# Fitting a nanobody to the surface of HgiCI

A protein surface that mixes charged, polar and oily groups poses an awkward chemical problem. A binder has to cover nonpolar patches without crowding them, and compensate polar groups for the water it displaces. The site considered here, on the type II restriction enzyme HgiCI from Herpetosiphon aurantiacus, spreads such a mixture across helices, strands and loops.

The target sequence: MNYQRSFEDLEFNAIKWWPQELSATVAEASVLPILISSQDLFISILKLSGTHPEQIFDVINAAQISANLFLKHLVVLADYGGEMIKRLGKEFQEIFPRMDSTLEYYMNYTFKGEQYTYIFKKLPIKGLDNSKLAIDGKAIIEIKPLSDLYRDMIMILLYGSTTEQFNLAGLEKCEIGTILGKNEIIYTYITQKYLYVSRITNGANTNSLGQIAQTYVCDILSKYLPNDYSVTRNGKILLSDLNSQDSTKTSFDILVEFADKKVGIEVSFQVTTNSTIERKAGQARDRQNRMHAHYYWIAYVIDGAGNFERSGAVRAICRYSDCTVAYSESEIAVLAAFIQEKFNA

The starting binder, a nanobody of 126 residues: QVQLVESGGALVQPGGSLRLSCAASGFTFSSYWMRWYRQAPGKEREWVAAIVSTGSSYTYEDSVKGRFTISRDDARNTVYLQMNSLKPEDTAVYYCAAERWTLKLDSGEITYYDHWGQGTQVTVSS

This is the structural model for those sequences.
């Protein structure tokens, strides 16, 4: 087995884009940095919008948050995904009543115990989906004004559960209007609902795409490695020199252990170019030397089109790595074979 | 100068109809939520109907639902109350009110503005 690869061999075996089984997760994760950075603003808008129906639109305008970004927060929080949005669009005329005099569609909703009637200004429209709302992928960074379409959608996501039609098209999920201005309830609601999303992000203080990549690698390694091997994310090893008073442990993205044998694994998947791979490359020689001094090994999982644009950094990693592989399942199986070879020798 | 001037109050028979108007001046009408209130002799003033600044949402007190309709015309700076199927219990002075608020996100400070009309008399009797 050739475990120490050239840059050219590694790139030839690279998938460069996200593995297909992670494609849905990556679609959500591509907006996670902007959702995380705007989350406090979103929460503040909810806290300040509890006095009057439709007050939230004045708060949105005052906050100068783009309408599509605000709507994306509501969609995530309500778990009202793209399939529900398409269904809402297709069934709109069957769900919502129409006024006899104006032929406008309307929604009876409840705010603080009082029933209101909201007149839709733009809905229904043909082909309602996430694309028309600019809430998926790179479209989320487009600054959309608070148009009649966004006002209509926001009203549905806030108050749909309070309508007589609440059991149609997933409207029972549209309950955020009932918690506006209720600070303790807002915090609890977000924490409970975002627990599902946070398995991907691990909160505001983690690199969400890096965590997805690490979890994927761990899952594949656990599939091919014996069950008595320990596979740990963010593992730490004490690599002190003789006579050192430094008790600081060295972190690895993944740590594989069996008995007193260890492999530290560094993981990088970058579809766009950034400096993360440069930092790992700058540390590669020293980290290999320190691991070898303890009779341990170091390996790297490197993929993503952006990383391969930094050929000097990737070449340095390949040079100072005991095993370098890409992200495909067959590539991670090669890493598993390397680990088993070293642990059985 | 801020003014709200109600008009259209009259004597009408039970089952009749009446349309109240409230003409606004001296402020940006399209930024204000509009409300109708009424006060019967010897009773406290009660709310009747409300319409948001965009005209997109409205609400009514239970006793007038299905009989009264609030609307606004921003081009004429006027809010209306169409009253149908009138009952003796609808006898009151009807008041128009306008309300608005502003928010400073940095401080969370809310500034509240309201304006009131002088009222118009509606009498329902045979």
């Amino acid at each position: 087995m050739n475990y120490q690869r050239s840059f050219e061999d590694l790139e030839f075996n690279a998938i460069k884009w996200w593995p297909q089984e992670l494609s849905a997760t990556v679609a959500e994760a591509s907006v996670l940095p902007i959702l995380i950075s705007s989350q406090d603003l979103f929460i503040s808008i909810l806290k300040l919008s509890g006095t009057h129906p439709e007050q939230i639109f004045d708060v949105i305008n005052a906050a100068q948050i783009s309408a599509n970004l605000f709507l994306k927060h509501l969609v995530v929080l309500a778990d009202y995904g793209g399939e529900m949005i398409k269904r809402l669009g297709k069934e709109f005329q069957e769900i919502f009543p129409r006024m006899d005099s104006t032929l406008e569609y309307y929604m009876n909703y409840t705010f603080k115990g009082e029933q209101y009637t909201y007149i839709f200004k733009k809905l229904p429209i043909k082909g309602l989906d996430n694309s028309k709302l600019a809430i998926d992928g790179k479209a989320i960074i487009e600054i959309k004004p608070l148009s009649d379409l966004y006002r209509d959608m926001i009203m549905i996501l806030l108050y749909g559960s309070t309508t007589e039609q609440f059991n149609l098209a997933g409207l029972e999920k549209c309950e955020i209007g009932t918690i506006l201005g209720k600070n303790e309830i807002i915090y609890t609601y977000i924490t409970q609902k975002y627990l599902y999303v946070s398995r991907i992000t691990n909160g505001a203080n983690t690199n969400s795409l890096g965590q997805i990549a690490q979890t994927y690698v761990c899952d594949i390694l656990s599939k091919y490695l014996p069950n008595d091997y320990s596979v740990t994310r963010n593992g730490k090893i004490l690599l002190s020199d003789l006579n050192s008073q430094d008790s600081t442990k060295t972190s690895f993205d993944i740590l594989v252990e069996f008995a007193d044998k260890k492999v530290g694994i560094e993981v990088s998947f970058q579809v766009t170019t950034n400096s993360t791979i440069e930092r790992k490359a700058g540390q590669a020689r020293d980290r290999q030397n320190r691991m070898h001094a303890h009779y341990y090994w170091i390996a790297y999982v490197i993929d993503g089109a952006g990383n391969f644009e930094r050929s000097g950094a990737v070449r340095a990693i390949c040079r100072y790595s005991d095993c370098t592989v890409a992200y495909s399942e067959s590539e991670i199986a090669v890493l598993a074979a390397f680990i088993q070879e070293k642990f059985n020798a | 100068q801020v003014q709200l001037v109600e008009s259209g109050g009259a004597l009408v028979q039970p089952g009749g109809s009446l349309r109240l108007s409230c003409a606004a001046s001296g402020f940006t009408f399209s930024s204000y939520w509009m409300r109708w209130y009424r006060q019967a002799p010897g009773k406290e003033r009660e709310w009747v109907a409300a319409i948001v600044s965009t005209g997109s949402s409205y609400t009514y007190e239970d006793s007038v639902k299905g009989r009264f309709t609030i609307s606004r015309d921003d081009a004429r700076n006027t809010v209306y109350l169409q009253m149908n199927s009138l009952k003796p219990e609808d006898t009151a002075v009807y008041y128009c009110a306008a309300e608005r608020w502003t928010l400073k996100l940095d401080s969370g400070e809310i500034t509240y503005y309201d304006h009131w009309g002088q009222g118009t008399q509606v009498t329902v009797s045979s």

Every structure and binding effect described here was predicted by computation, and none was measured. At each step, a script made one or two replacements in the running best, the top-ranked design up to that point. Residues are numbered sequentially along each chain, without an antibody numbering scheme.

## The CDR2 loop

Step 1 combined S57I and Y58N in the binder's second recognition loop, CDR2, and what they produced was weaker predicted binding. The pair traded a small hydroxyl side chain for a branched hydrocarbon, and an aromatic ring for a short amide. Neither this variant nor the start could be placed reliably on the target, so contacts could not explain the decline.

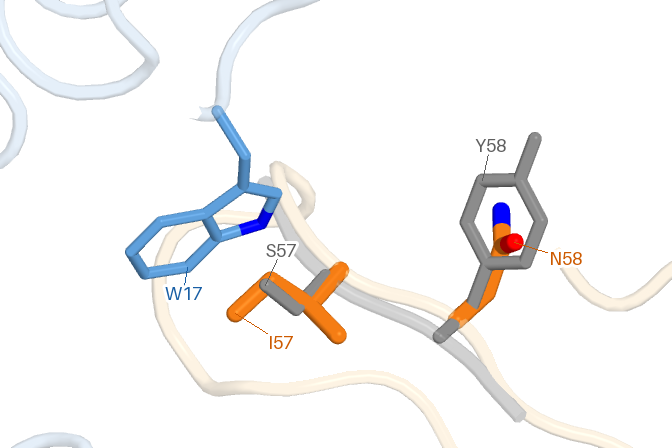
Replacements S57I and Y58N near target W17, with the old binder laid onto the new pose, old side chains in gray, new ones in orange and the target residue in blue. Only one of the repeated predictions is pictured each time, with dashes for its possible hydrogen bonds; the text goes by what most predictions agree on, which may be fewer bonds.

Step 2, Y58I, probably hurt predicted binding. Isoleucine kept the position hydrophobic but gave up tyrosine's flat ring and hydroxyl. The binding geometry was still uncertain, leaving the cause open, and the start remained the running best.

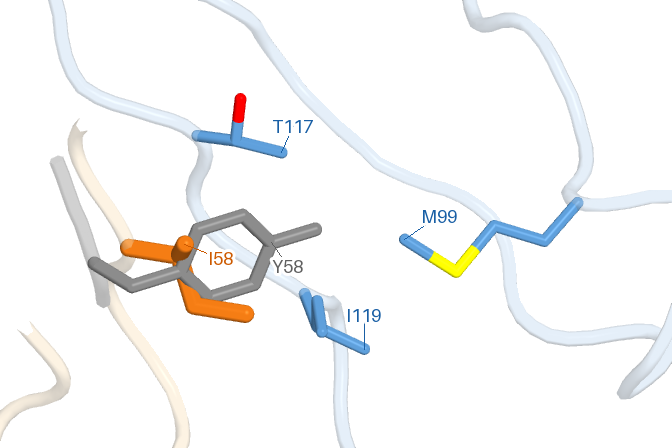
Binder replacement Y58I with target M99, T117 and I119.

The step 3 variant, T54K, roughly matched the running best in predicted affinity. A long, positively charged side chain in place of threonine left the binder's placement unresolved, and it was not kept.

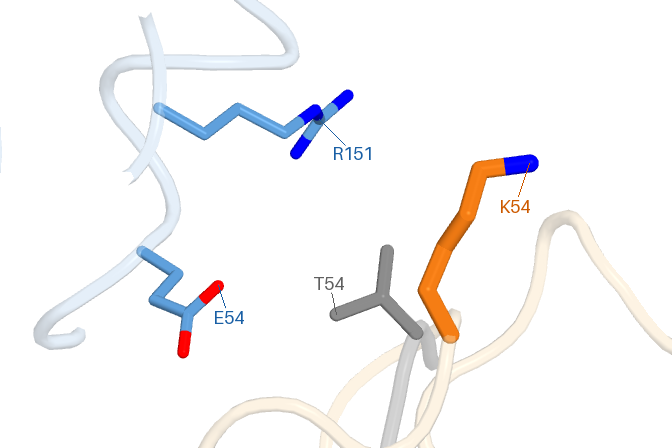
Binder replacement T54K with target E54 and R151.

In step 4, T54S and S56T together strengthened the modelled association relative to the running best. The complex now had a well-defined arrangement, in which binder S54 and T56 both hydrogen-bonded to target E54. T56 also rested against target Y118 and K121, and its backbone formed a hydrogen bond with that of target I119.

Hydroxyls are good donors to a carboxylate, but both positions already had one. The pair effectively moved a methyl group from position 54 to 56, which may have improved the fit. Neither replacement could be credited alone, and both were carried forward.

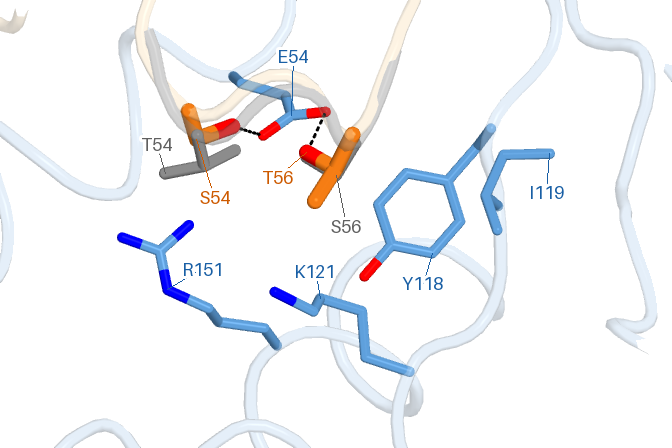
Binder replacements T54S and S56T with target E54, Y118, I119, K121 and R151.

What V52M produced in step 5 was far weaker predicted binding. The binder's valine had only grazed target P53 and E54, and with methionine the complex lost its defined arrangement. The longer side chain may have needed more room than this spot offered, and valine stayed.

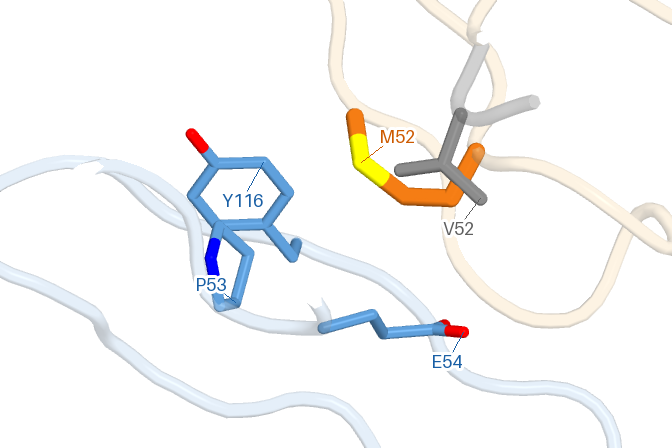
Binder replacement V52M with target P53, E54 and Y116.

Step 6 paired S54D with T56S, which seemed to hurt binding badly in the prediction. The variant had no dependable placement and was dropped. Aspartate put a negative charge where serine had hydrogen-bonded to target E54, making repulsion a plausible cause. However, removing the methyl group of binder T56 could also have loosened its fit against target Y118 and K121.

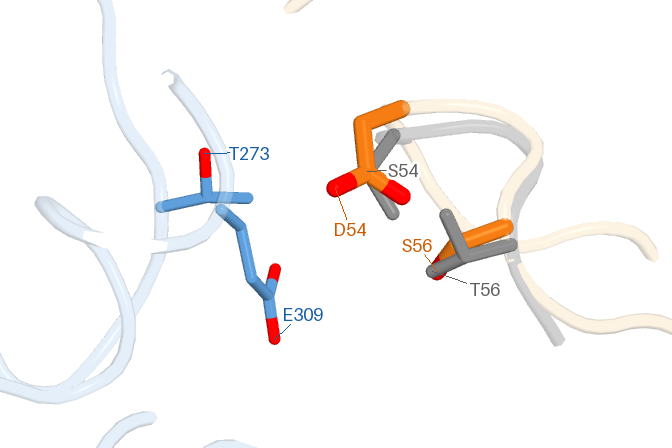
Replacements S54D and T56S with target T273 and E309, the old binder laid onto the new pose.

The step 7 variant carried T56S and L105D, and its computed affinity fell far below that of the running best. Binder L105, in CDR3, had lain against target A63, a nonpolar neighbor poorly suited to a charged aspartate. The variant could not be positioned reliably and was discarded. It shared T56S with the previous step, but neither step separated that replacement from an added charge.

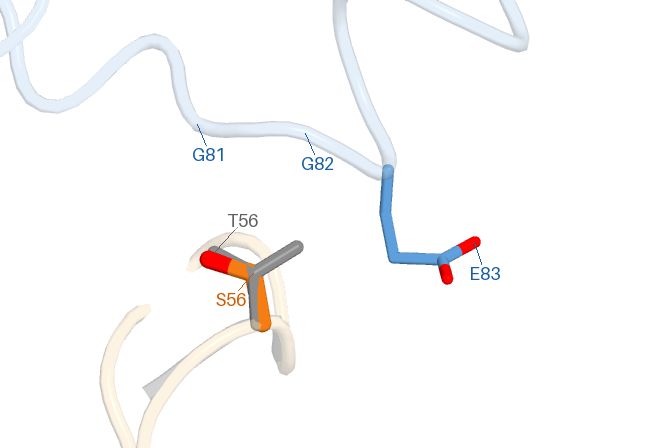
Replacement T56S with target G81, G82 and E83, the old binder laid onto the new pose.

Relative to the running best, V52S in step 8 greatly strengthened the predicted association. Where valine had merely brushed target P53 and E54, serine made a hydrogen bond to E54. Another small donor at the carboxylate apparently outweighed the loss of packing between binder S57 and target Y109. A cramped, polar spot would also account for the methionine result. V52S joined the running best.

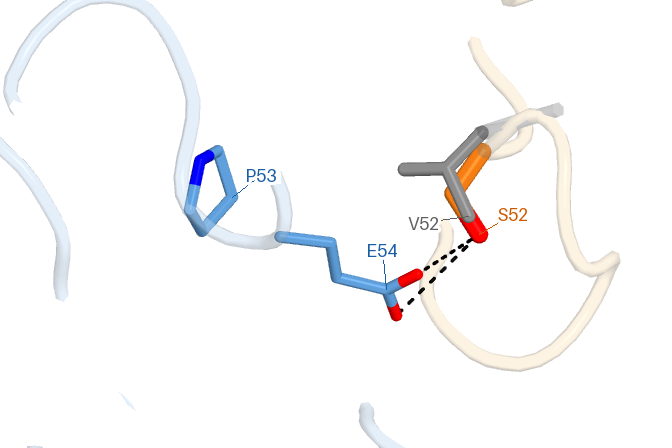
Binder replacement V52S with target P53 and E54.

## The CDR3 loop and the target's helices

Step 9, W101S, produced much weaker modelled binding. The binder's tryptophan had pressed against target loop residues T51 and H52, whereas serine hardly reached them or Q55. Binder Y112 gained packing and a hydrogen bond with target T51, but in CDR2, S52 lost its hydrogen bond to target E54, and S57 lost its backbone hydrogen bond and packing there. The broad ring may therefore have helped seat the whole binder, and it was retained.

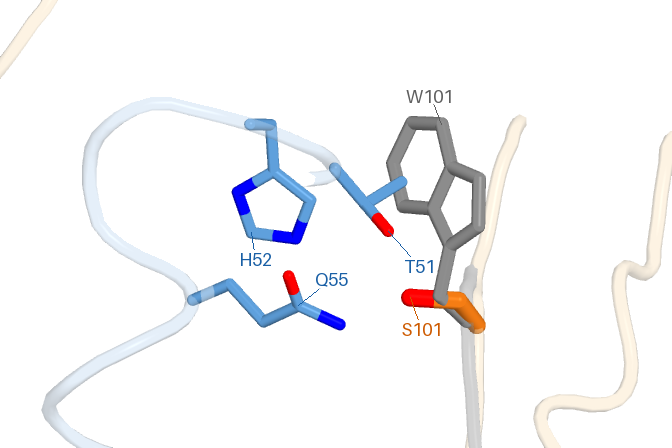
Binder replacement W101S with target T51, H52 and Q55.

Step 10, L103W, seemed not to matter for predicted binding. Leucine had touched target L48 and V59, and tryptophan extended that footprint to D58 and A62. Binder L105 and I110 also gained contact with target L48, while binder K65 lost a hydrogen bond to target Q115. Gains and costs may have cancelled, and the running best kept leucine.

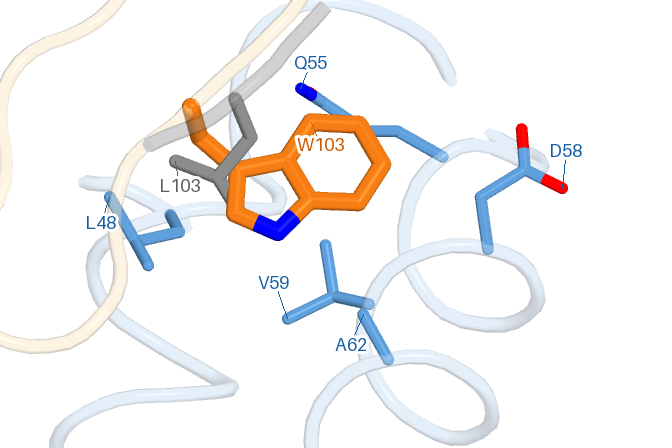
Binder replacement L103W with target L48, Q55, D58, V59 and A62.

For the step 11 variant, L103F, predicted affinity rose far above that of the running best. Phenylalanine likewise kept target L48 and V59 and reached D58 and A62, while binder I110 settled against target L48 and T51.

The contacts at position 103 did not explain why the two aromatics differed. Perhaps the smaller ring fitted this largely nonpolar helical surface with less strain, and it also spared the hydrogen bond from binder K65. L103F was carried forward.

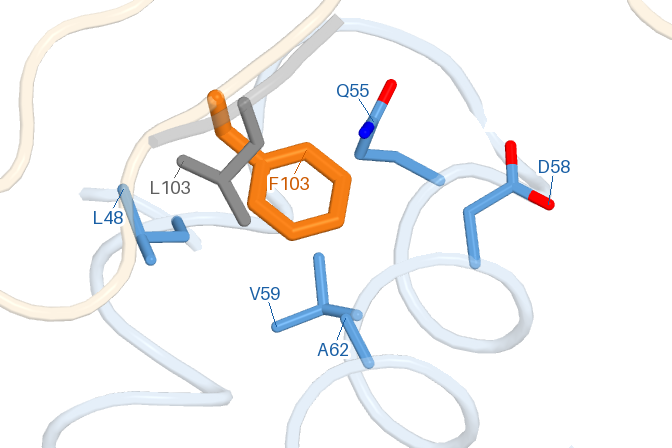
Binder replacement L103F with target L48, Q55, D58, V59 and A62.

## Side chains across both loops

Relative to the running best, T56L in step 12 left the modelled association about the same and was not adopted. Leucine gave up the hydrogen bond to target E54 but preserved the packing against Y118 and K121 and the backbone bond to I119. Binder Y58 also gained contact with target M99. This suggested that the hydroxyl at position 56 was dispensable, at least with other donors around the glutamate.

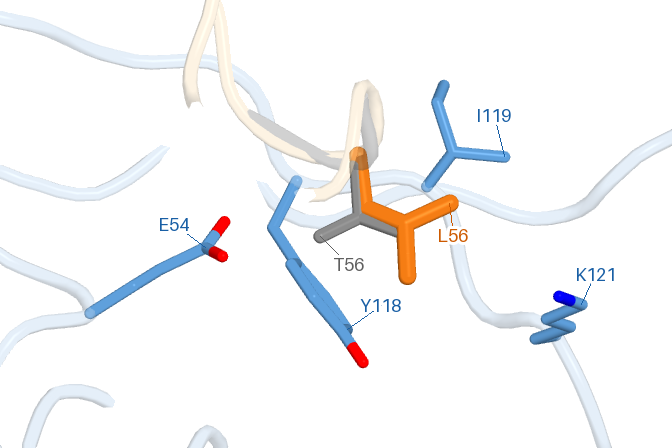
Binder replacement T56L with target E54, Y118, I119 and K121.

What K104F produced in step 13 was essentially unaltered predicted binding. Lysine and phenylalanine each made only glancing contact with target L48. The position probably lay too far outside the interface for its chemistry to count, and lysine stayed.

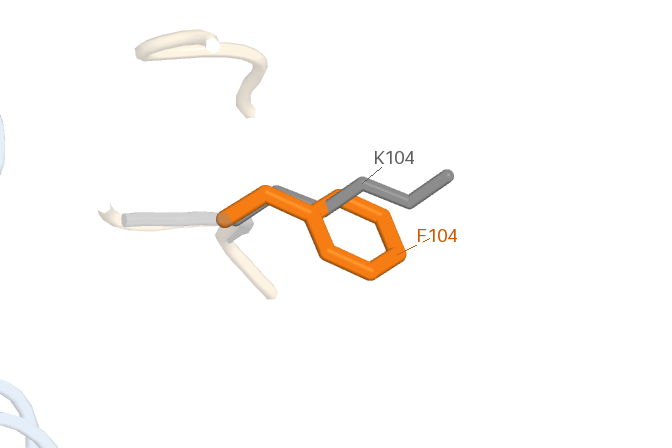
Binder replacement K104F, with no target residue close enough to be drawn.

Step 14, S57I on its own, appeared to hurt computed binding severely. The binder's serine had hydrogen-bonded to target E54 and Y109, sitting snugly against E54 and bonding to it through the backbone as well. With isoleucine, no reliable arrangement remained, and the variant was set aside. The likely reason was that a bulky hydrocarbon had both removed a donor and crowded a polar cluster.

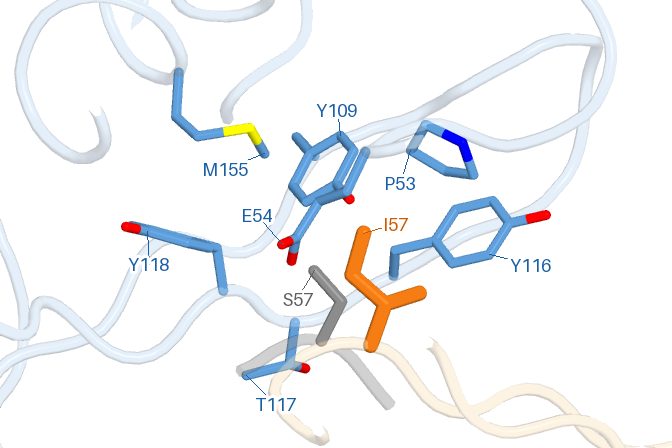
Binder replacement S57I with nearby target residues including P53, E54, Y109 and Y116.

## The interface as a whole

The best design overall came from step 11. It carried V52S, T54S, S56T and L103F, ranked far above the start in predicted binding, and had a confidently modelled interface.

Its sequence: QVQLVESGGALVQPGGSLRLSCAASGFTFSSYWMRWYRQAPGKEREWVAAISSSGTSYTYEDSVKGRFTISRDDARNTVYLQMNSLKPEDTAVYYCAAERWTFKLDSGEITYYDHWGQGTQVTVSS

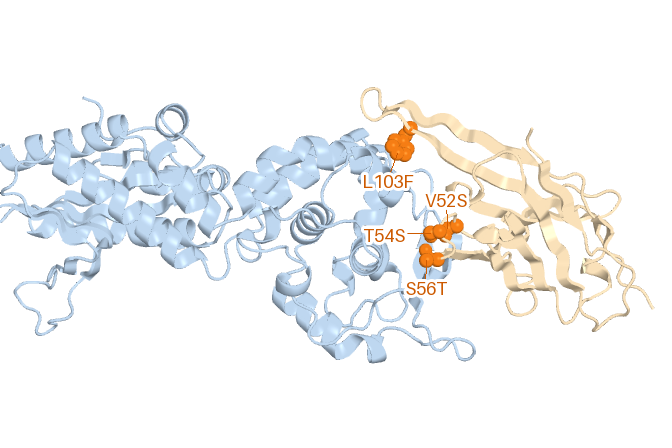
The whole final complex, with the target in pale blue, the binder in pale orange and the side chains that differ from the start as orange spheres.

The predictions favored a binder that surrounded target E54 with small hydrogen-bond donors. Serine at binder positions 52 and 57 had the clearest support, while S54 and T56 improved the design as a pair. Position 56 accepted threonine or leucine, both able to lie against target Y118 and K121. Alongside this cluster, the backbones of binder T56 and Y58 paired with target strand residues I119 and T117, and binder T59 bonded to the backbone of target Q115.

Elsewhere, the models favored aromatic rings of suitable size: tryptophan at binder position 101 against target T51 and H52, and phenylalanine at 103 against target L48, D58, V59 and A62. Binder L105 and I110 extended that nonpolar contact, and binder W33, which was never varied, met target H52, P53 and Y116.

The predictions argued against bulky hydrophobic side chains at binder positions 52 and 57, against shrinking W101, and probably against removing the ring of Y58. Aspartate at 54 or 105 and serine at 56 also looked unfavorable, although those replacements were tested only in pairs.